The target is a CBS domain from Rhodospirillales.

Target sequence: MLVSDILAKKGSKIFKILPSKAMIEAVQGMAAFKVGAVLVVDDKDNTLGIFTERDVTRCLAAHGARILETPVGDHMTPDPMTCRASDSVASVMSSMSTHHFRHMPVMDGGKMTGIVSIRDLVSNSLERAEFEAEALRAYVTAG

Starting binder sequence: NPEHDKFANHFVELDDIADEAMADPASKKPLKKFKKLKKKMKKMLKKAKKAAKDSGELGSKITVAFFSFLFNRLVTDMELFFFYAKANS

Structure prediction before any mutation:
Amino acid sequence: MLVSDILAKKGSKIFKILPSKAMIEAVQGMAAFKVGAVLVVDDKDNTLGIFTERDVTRCLAAHGARILETPVGDHMTPDPMTCRASDSVASVMSSMSTHHFRHMPVMDGGKMTGIVSIRDLVSNSLERAEFEAEALRAYVTAG
Amino acid sequence: NPEHDKFANHFVELDDIADEAMADPASKKPLKKFKKLKKKMKKMLKKAKKAAKDSGELGSKITVAFFSFLFNRLVTDMELFFFYAKANS
């Protein structure tokens, strides 16, 4: 089971934002597109960092609501750890656990093609387990 | 606003529980902490939504809507993870 399988089901759309934009704009993008992470890019579409729902909660707890008026670039994780579309789901889940993050941008041939989350990986793993259990059940009942 | 700050600190608490659960999926302590905190935060959010609606203040409505969005996303992620951990035990 590969990261590419996740992207095929989830889609590869990425919400992108300039580092000069206010954090509240990133939050509004997360809400509108129903995602937990946005990609911070420069005007040439180069990846500068990732900004996540965890960053929002920690910023709010540390600084209060006024922090939402500040540039997202000040609070992003620069140079985020990425995975490859050819990576196994298990290896990516292990990496997320070891490094304490829940979102990873996905690279395919040097091109960023999506963002996967722990939710995506867990949901896919549960879906496969249910499919395999149903296939086994059908085999047993067919005999 | 001290009530908003208190609620934001509970998000950090919830997030720390999620990290604890990911680090040791076999432990049942994070699930117990999660259930207790989820119930507390749900009550706080319901009360905050009503207060914001009654006041009509736009800033409060935006903040509460945002807290509601974050709460629902984080809770859903954690519930999915706990279900996954149980299925693989």
């Amino acid at each position: 089971m590969l990261v590419s399988d996740i992207l095929a089901k989830k889609g590869s759309k990425i919400f992108k934002i300039l580092p000069s934009k206010a954090m509240i704009e990133a939050v509004q993008g997360m809400a509108a597109f129903k995602v937990g992470a946005v990609l911070v890019v420069d005007d040439k579409d180069n990846t500068l960092g990732i900004f996540t729902e965890r960053d929002v909660t920690r910023c709010l707890a540390a600084h209060g609501a006024r922090i939402l008026e500040t540039p997202v670039g000040d609070h992003m994780t620069p140079d985020p750890m990425t995975c490859r579309a050819s990576d196994s789901v298990a290896s990516v889940m292990s990496s997320m656990s070891t490094h304490h993050f829940r979102h990873m941008p996905v690279m395919d041939g040097g091109k960023m093609t999506g963002i996967v989350s722990i939710r995506d990986l867990v949901s896919n793993s549960l879906e496969r387990a249910e499919f395999e259990a149903e296939a086994l059940r059908a085999y047993v009942t067919a005999g | 606003n001290p009530e908003h700050d208190k609620f934001a600190n509970h998000f950090v608490e919830l997030d720390d529980i999620a990290d604890e659960a990911m680090a040791d999926p076999a432990s049942k302590k994070p699930l117990k902490k999660f259930k207790k905190l989820k119930k507390k935060m749900k009550k706080m959010l319901k009360k905050a939504k009503k207060a914001a609606k009654d006041s009509g203040e736009l800033g409060s409505k935006i903040t509460v809507a945002f807290f509601s969005f974050l709460f629902n996303r984080l809770v859903t992620d954690m519930e999915l993870f706990f279900f996954y951990a149980k299925a693989n035990s």

All structures and mutation effects described here come from computational prediction, not from measurement.

Q: Binder D15 forms salt bridges with target R54, R58 and R102, while binder F69 rests against target M30 and A31. What does D15K/F69Y do?

A: Computed binding drops sharply, and the variant cannot be placed reliably on the target. A lysine facing arginines is a likely cause, although the two mutations are not separated here.

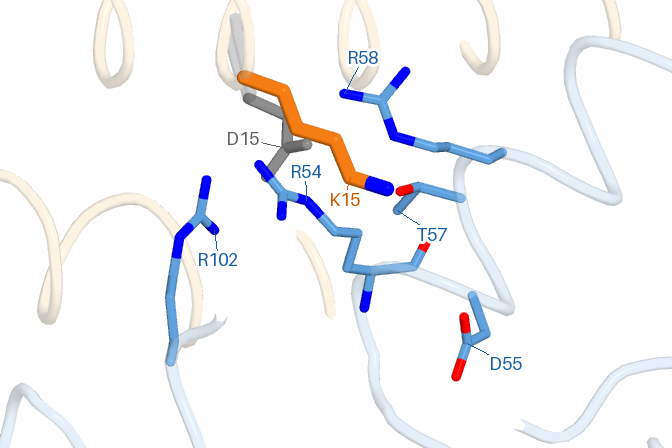
D15K is laid onto the earlier design's pose near target R54, R58 and R102, with the old side chain gray, the new one orange and target residues blue. These views use one predicted model apiece and draw its polar contacts as dashes; the text counts only contacts that most of the models share.

Q: Binder R73 pairs with target E53, touches V35 and hydrogen-bonds to the K34 backbone. Binder D77 pairs with target R119. How does R73V/D77E fare?

A: Computed binding goes down, and the pose is too uncertain to show contacts. Valine cannot replace arginine's polar interactions, and the longer glutamate may fit less well.

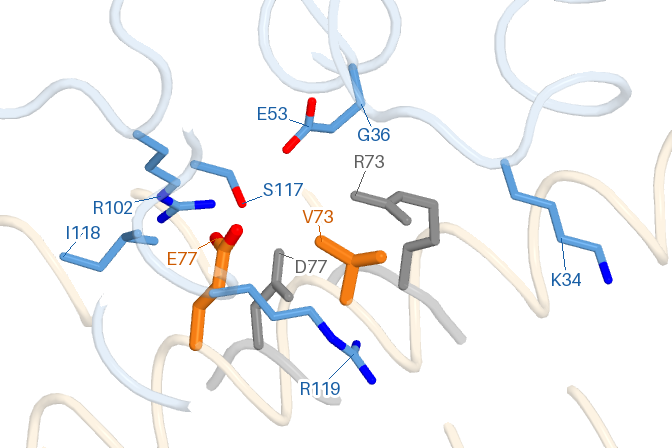
R73V/D77E is shown with target K34, E53 and R119.

Q: Binder Y84 lies against target M93, V122, S125 and L126. What if it changes along with R73, the partner of target E53, in R73Q/Y84T?

A: The result is lower computed binding, again without a dependable pose. Glutamine lacks the charge for a salt bridge and threonine offers less surface than a ring, so either could be responsible.

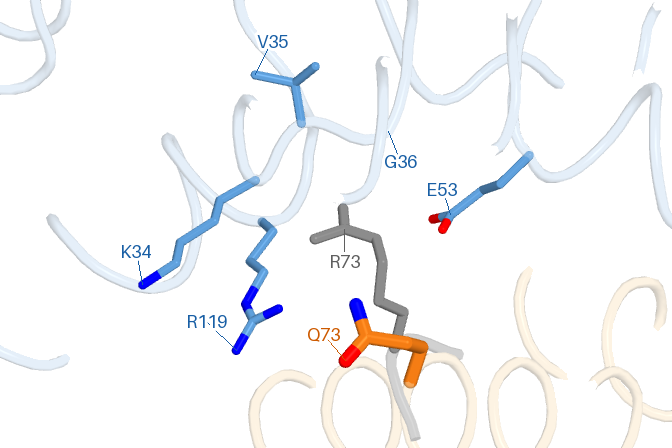
R73Q appears beside target K34, V35, E53 and R119.

Q: Binder F66, on helix 3, meets the hydrophobic target residues V27, V56 and L60. What follows from F66V?

A: Computed binding rises greatly, and this variant becomes the running best. V66 touches target V27 and L68, while binder T63, F69 and L70 gain contacts with target A65, V27 and V56, respectively. The ring probably crowded this patch, and valine lets its neighbors settle in. That appears to outweigh losing the hydrogen bond from binder R73 to target K34 and the contact of binder L80 with target R119.

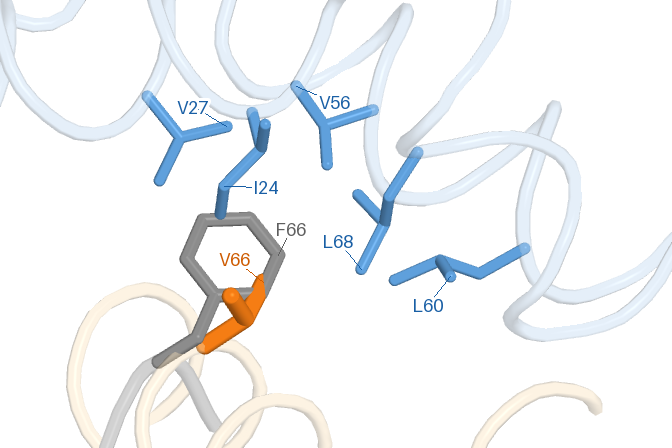
F66V is shown among target V27, V56, L60 and L68.

Q: With V66 in place, binder V12 touches target R58, and binder L70 touches target E53 and V56. What is the effect of V12Y/L70I?

A: There is a large fall in computed binding. I70 keeps leucine's partners and adds target T57, while Y12 lies against target R54. Binder D15 loses its salt bridge to target R58 and its backbone hydrogen bond with R102, and binder A8 leaves target L60. These losses on helix 1 suggest that tyrosine is too bulky, though I70 may contribute.

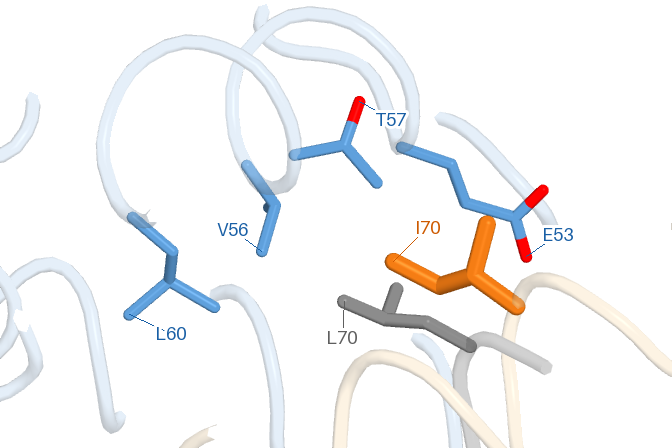
L70I is drawn with target E53, V56, T57 and L60.

Q: Binder F67 leans on target L60, and binder F81 only grazes target V122. Where does F67L/F81R lead?

A: Computed binding holds about level, so the running best stays. L67 just skims target L60, and R81 reaches target I118 but sits near the positive R102. Binder D15 and M22 also give up some contact. The changes may offset one another, or may each matter little.

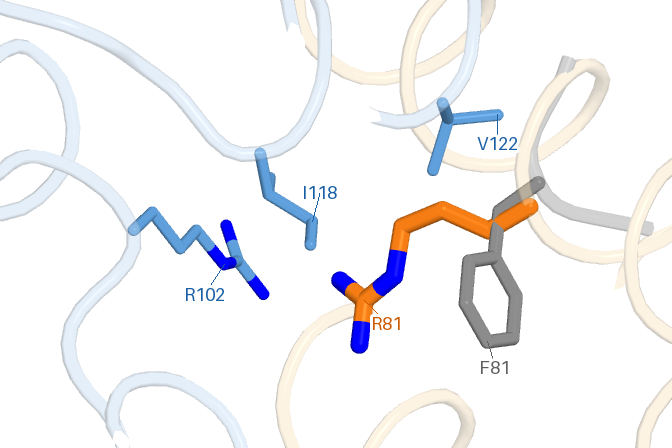
F81R is shown near target R102, I118 and V122.

Q: Binder E3, near the start of helix 1, has no lasting contact with the target. What happens with E3Q?

A: Computed binding is essentially unchanged, and the mutation is not kept. Q3 also stays clear of the target, which probably explains why its charge makes little difference.

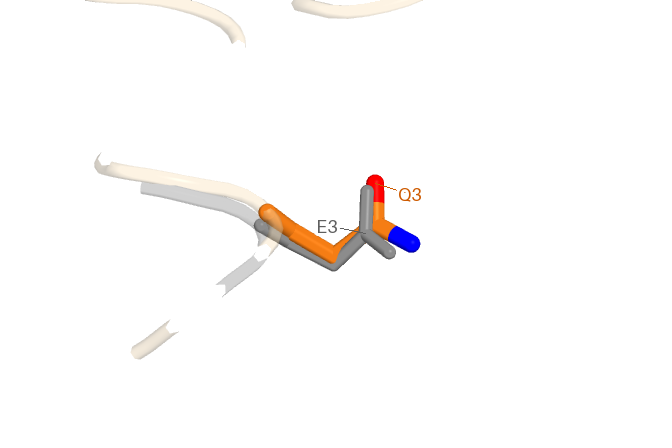
E3Q is shown with no target residue close enough to draw.

Q: Binder A18 is only just within reach of target R102, and binder F83 sits against target L126. How does A18F/F83K compare with the running best?

A: Computed binding goes up, and both mutations join V66 in the new running best. F18 lies against target R102 and I118, while K83 retains the contact with target L126. The ring may fill space that alanine leaves empty, and lysine can touch leucine with its carbon chain while its charge faces water. Neither mutation can take the credit alone.

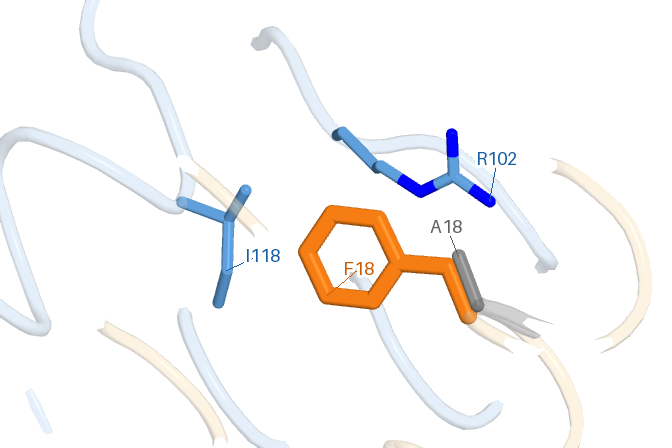
A18F is drawn beside target R102 and I118.

Q: Binder D19 makes salt bridges with target R54 and R102, and binder L70 contacts target E53 and V56. What about D19R/L70Q?

A: This pair lowers computed binding. R19 touches target H100, but now faces like charges at R54 and R58. Q70 keeps leucine's contacts and adds target T57. Trading attraction for repulsion at binder position 19 is a plausible cause, and a polar amide beside target V56 could add to the cost.

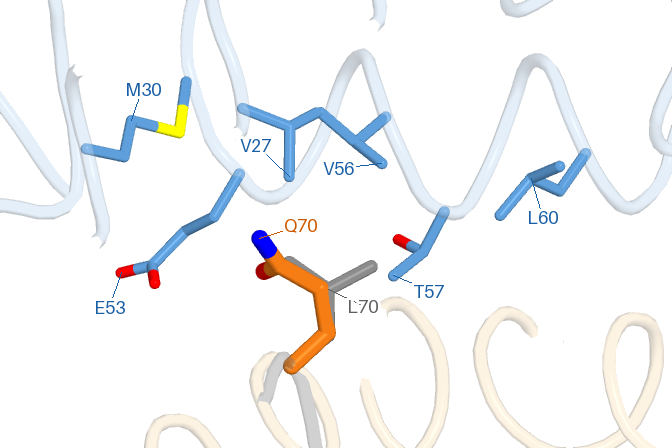
L70Q appears with target E53, V56 and T57.

Q: Binder R73 now touches target V35, pairs with E53 and has a backbone hydrogen bond with R119. Binder L70 still meets target E53 and V56. What does L70F/R73G bring?

A: Computed binding declines. F70 extends to target V27 and M30, but G73 hardly reaches R119 and cannot pair with E53. Binder F69 loses target V27, and binder T76 loses target R119. The added hydrophobic contact may fail to repay the missing arginine, or the new ring may itself displace F69.

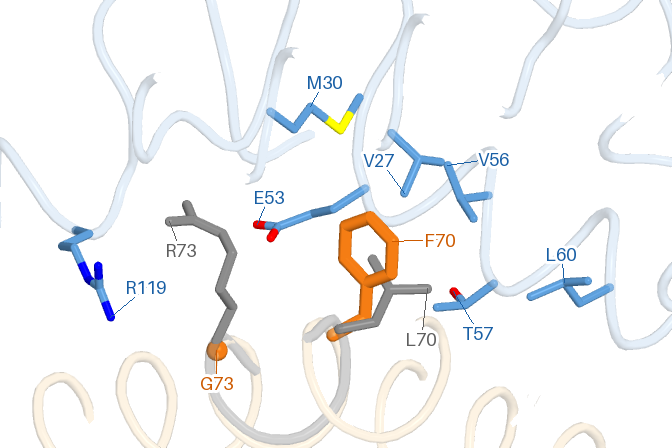
L70F/R73G is shown with target V27, M30, E53, V56 and R119.

Q: Binder V12 rests against target R58. What happens when V12D puts an acid there?

A: Down goes computed binding. D12 merely brushes target R58 and A61, and binder D15 and D16 both lose their salt bridges to R58. Valine may help hold that arginine where the existing acids can reach it. An opposite charge nearby does not guarantee a salt bridge.

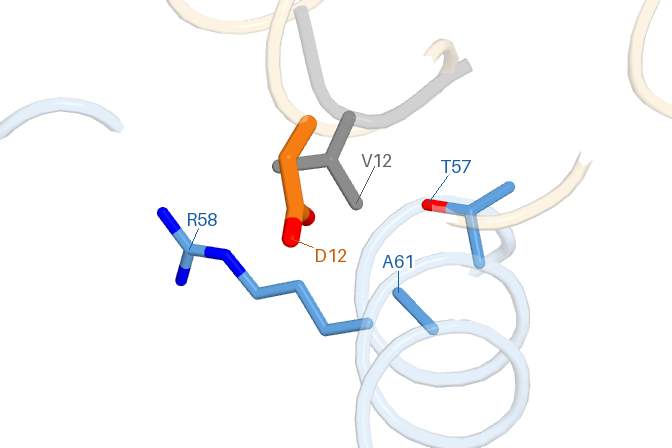
V12D is drawn with target T57, R58 and A61.

Q: Binder F18 contacts target R102 and I118, and binder F69 covers target V27, M30 and A31. How does F18R/F69V turn out?

A: Computed binding decreases. R18 still touches target R102, but brings a like charge to it and loses I118. V69 retains only a faint contact with target A31. Repulsion and an uncovered hydrophobic patch are both reasonable explanations.

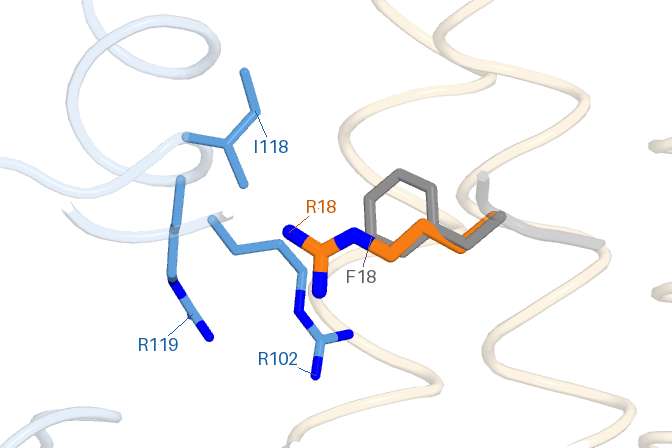
F18R is shown near target R102, I118 and R119.

Q: What if the same binder ring, lying against target R102 and I118, is replaced through F18D alone?

A: Computed binding stays about where it was, and F18 remains in the running best. D18 forms salt bridges with target R54 and R102, while binder V12 and D16 lose their hold on target R58. Charge pairing seems able to stand in for the ring's contacts at this position.

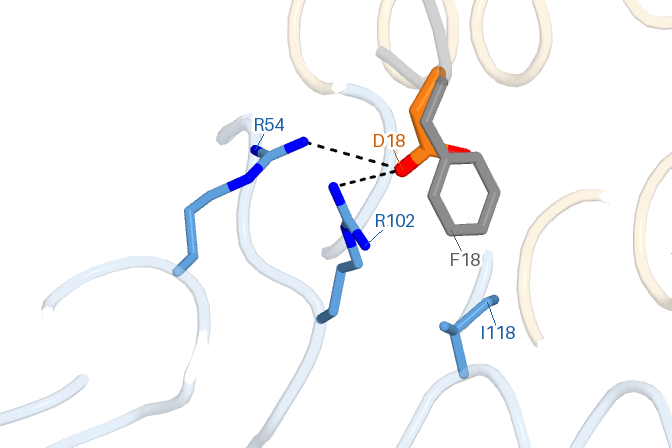
F18D appears with target R54, R102 and I118.

Q: Binder K83 lies alongside target L126. What comes of K83Y?

A: No real shift in computed binding follows, so K83 is retained. Y83 touches the same leucine, suggesting that either a long carbon chain or a ring can supply this contact.

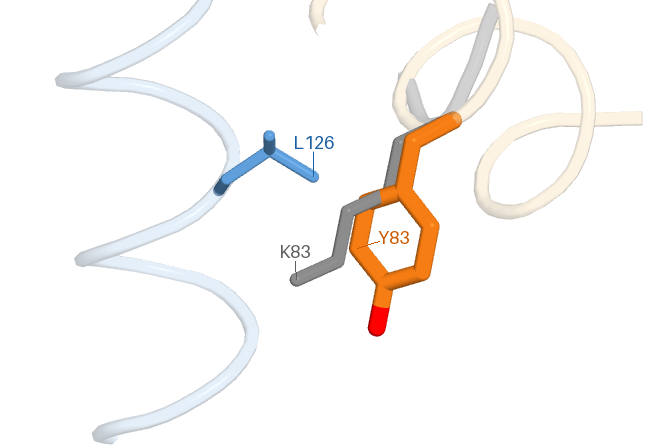
K83Y is drawn next to target L126.

Q: Binder D15 bridges to target R54, R58 and R102 and has a backbone hydrogen bond with R102. What does D15K do by itself?

A: Computed binding falls steeply. K15 keeps only a contact with target R54, and the damage spreads: binder D16 loses its salt bridge to target R58, and binder D19 its bridge to target R54. A positive charge probably disrupts the whole network. This mutation could account for the drop with D15K/F69Y, leaving the effect of F69Y unknown.

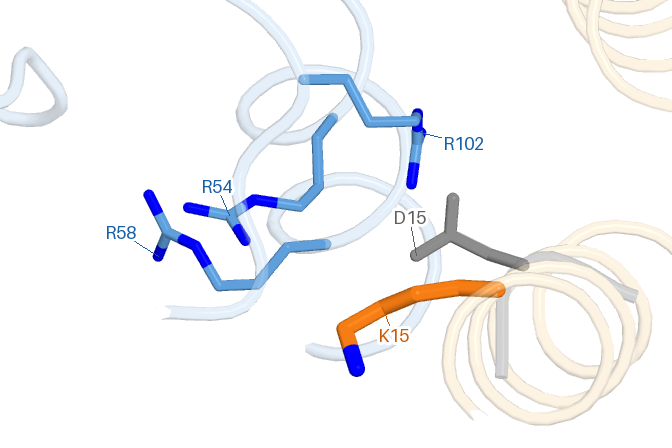
D15K is shown among target R54, R58 and R102.

Q: Binder M22 touches target M96, S97, R102 and I118, while binder A87 scarcely meets target L126. What is the result of M22V/A87I?

A: Computed binding is much the same, and neither mutation is carried forward. V22 keeps target S97 and I118, including the backbone hydrogen bond with S97. I87 only skirts target L126 and A129, and binder F81 gains target I118. Methionine's full reach seems dispensable, at least in this pairing.

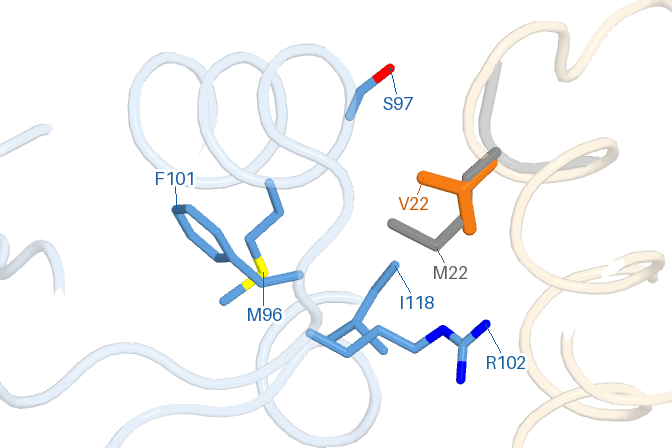
M22V is drawn with target M96, S97, R102 and I118.

Q: Binder V66 contacts target V27, and binder Y84 spans target M93, V122, S125 and L126. How does V66L/Y84H do?

A: Computed binding moves down. H84 stays against target M93, V122 and L126 and hydrogen-bonds to S125. L66 shifts to target L60 and L68, while binder F69 loses target V27 and M30. A larger residue at binder position 66 may crowd the patch, as phenylalanine seemed to, although the more polar histidine could share the blame.

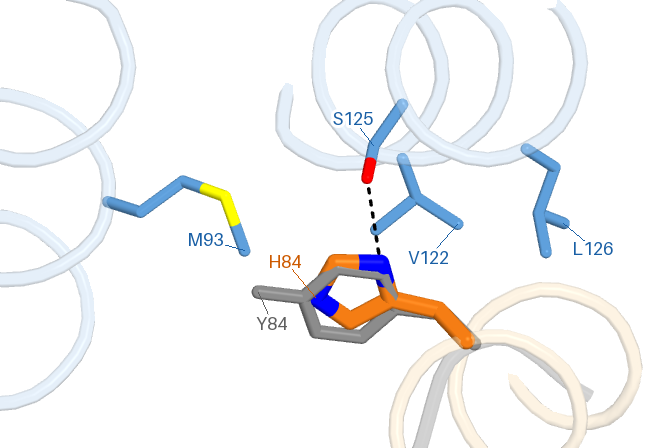
Y84H appears with target M93, V122, S125 and L126.

The best design overall is A18F/F66V/F83K, with computed binding far above that of the start and a confidently predicted interface.

Final binder sequence: NPEHDKFANHFVELDDIFDEAMADPASKKPLKKFKKLKKKMKKMLKKAKKAAKDSGELGSKITVAVFSFLFNRLVTDMELFFKYAKANS

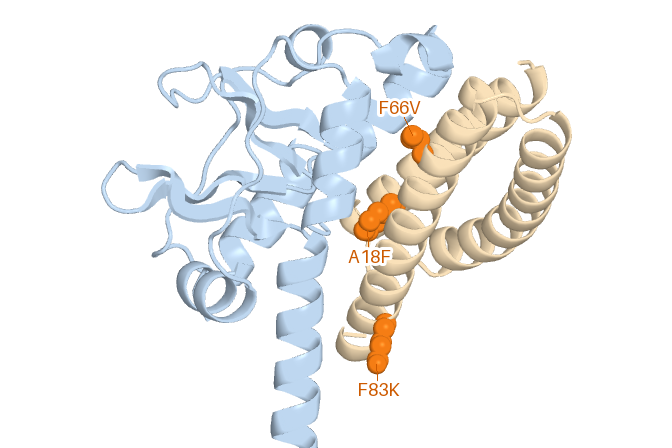
The whole final complex shows the target in pale blue, the binder in pale orange and the side chains that differ from the start as orange spheres.

On binder helix 1, the predictions favor acids at positions 15, 16 and 19, facing target R54, R58 and R102. The evidence is strongest for D15, and positive charges at 15, 18 or 19 appear only in variants with lower computed binding. Binder position 12 does better with valine than with aspartate, and probably tyrosine, while 18 accepts either phenylalanine or aspartate.

On binder helix 3, the clearest preference is a small hydrophobic side chain at 66, which seems to let F69 and L70 reach the target surface around V27, M30 and V56. The predictions also favor keeping binder R73 and D77 opposite target E53 and R119, and binder Y84 against target M93, V122 and L126, although these positions, like 69 and 70, change only in paired mutations. Binder positions 3 and 83 tolerate the alternatives tried. The main things to avoid are positive charge amid the target's arginines, extra bulk at binder position 66, and new contacts that cost neighboring residues their own.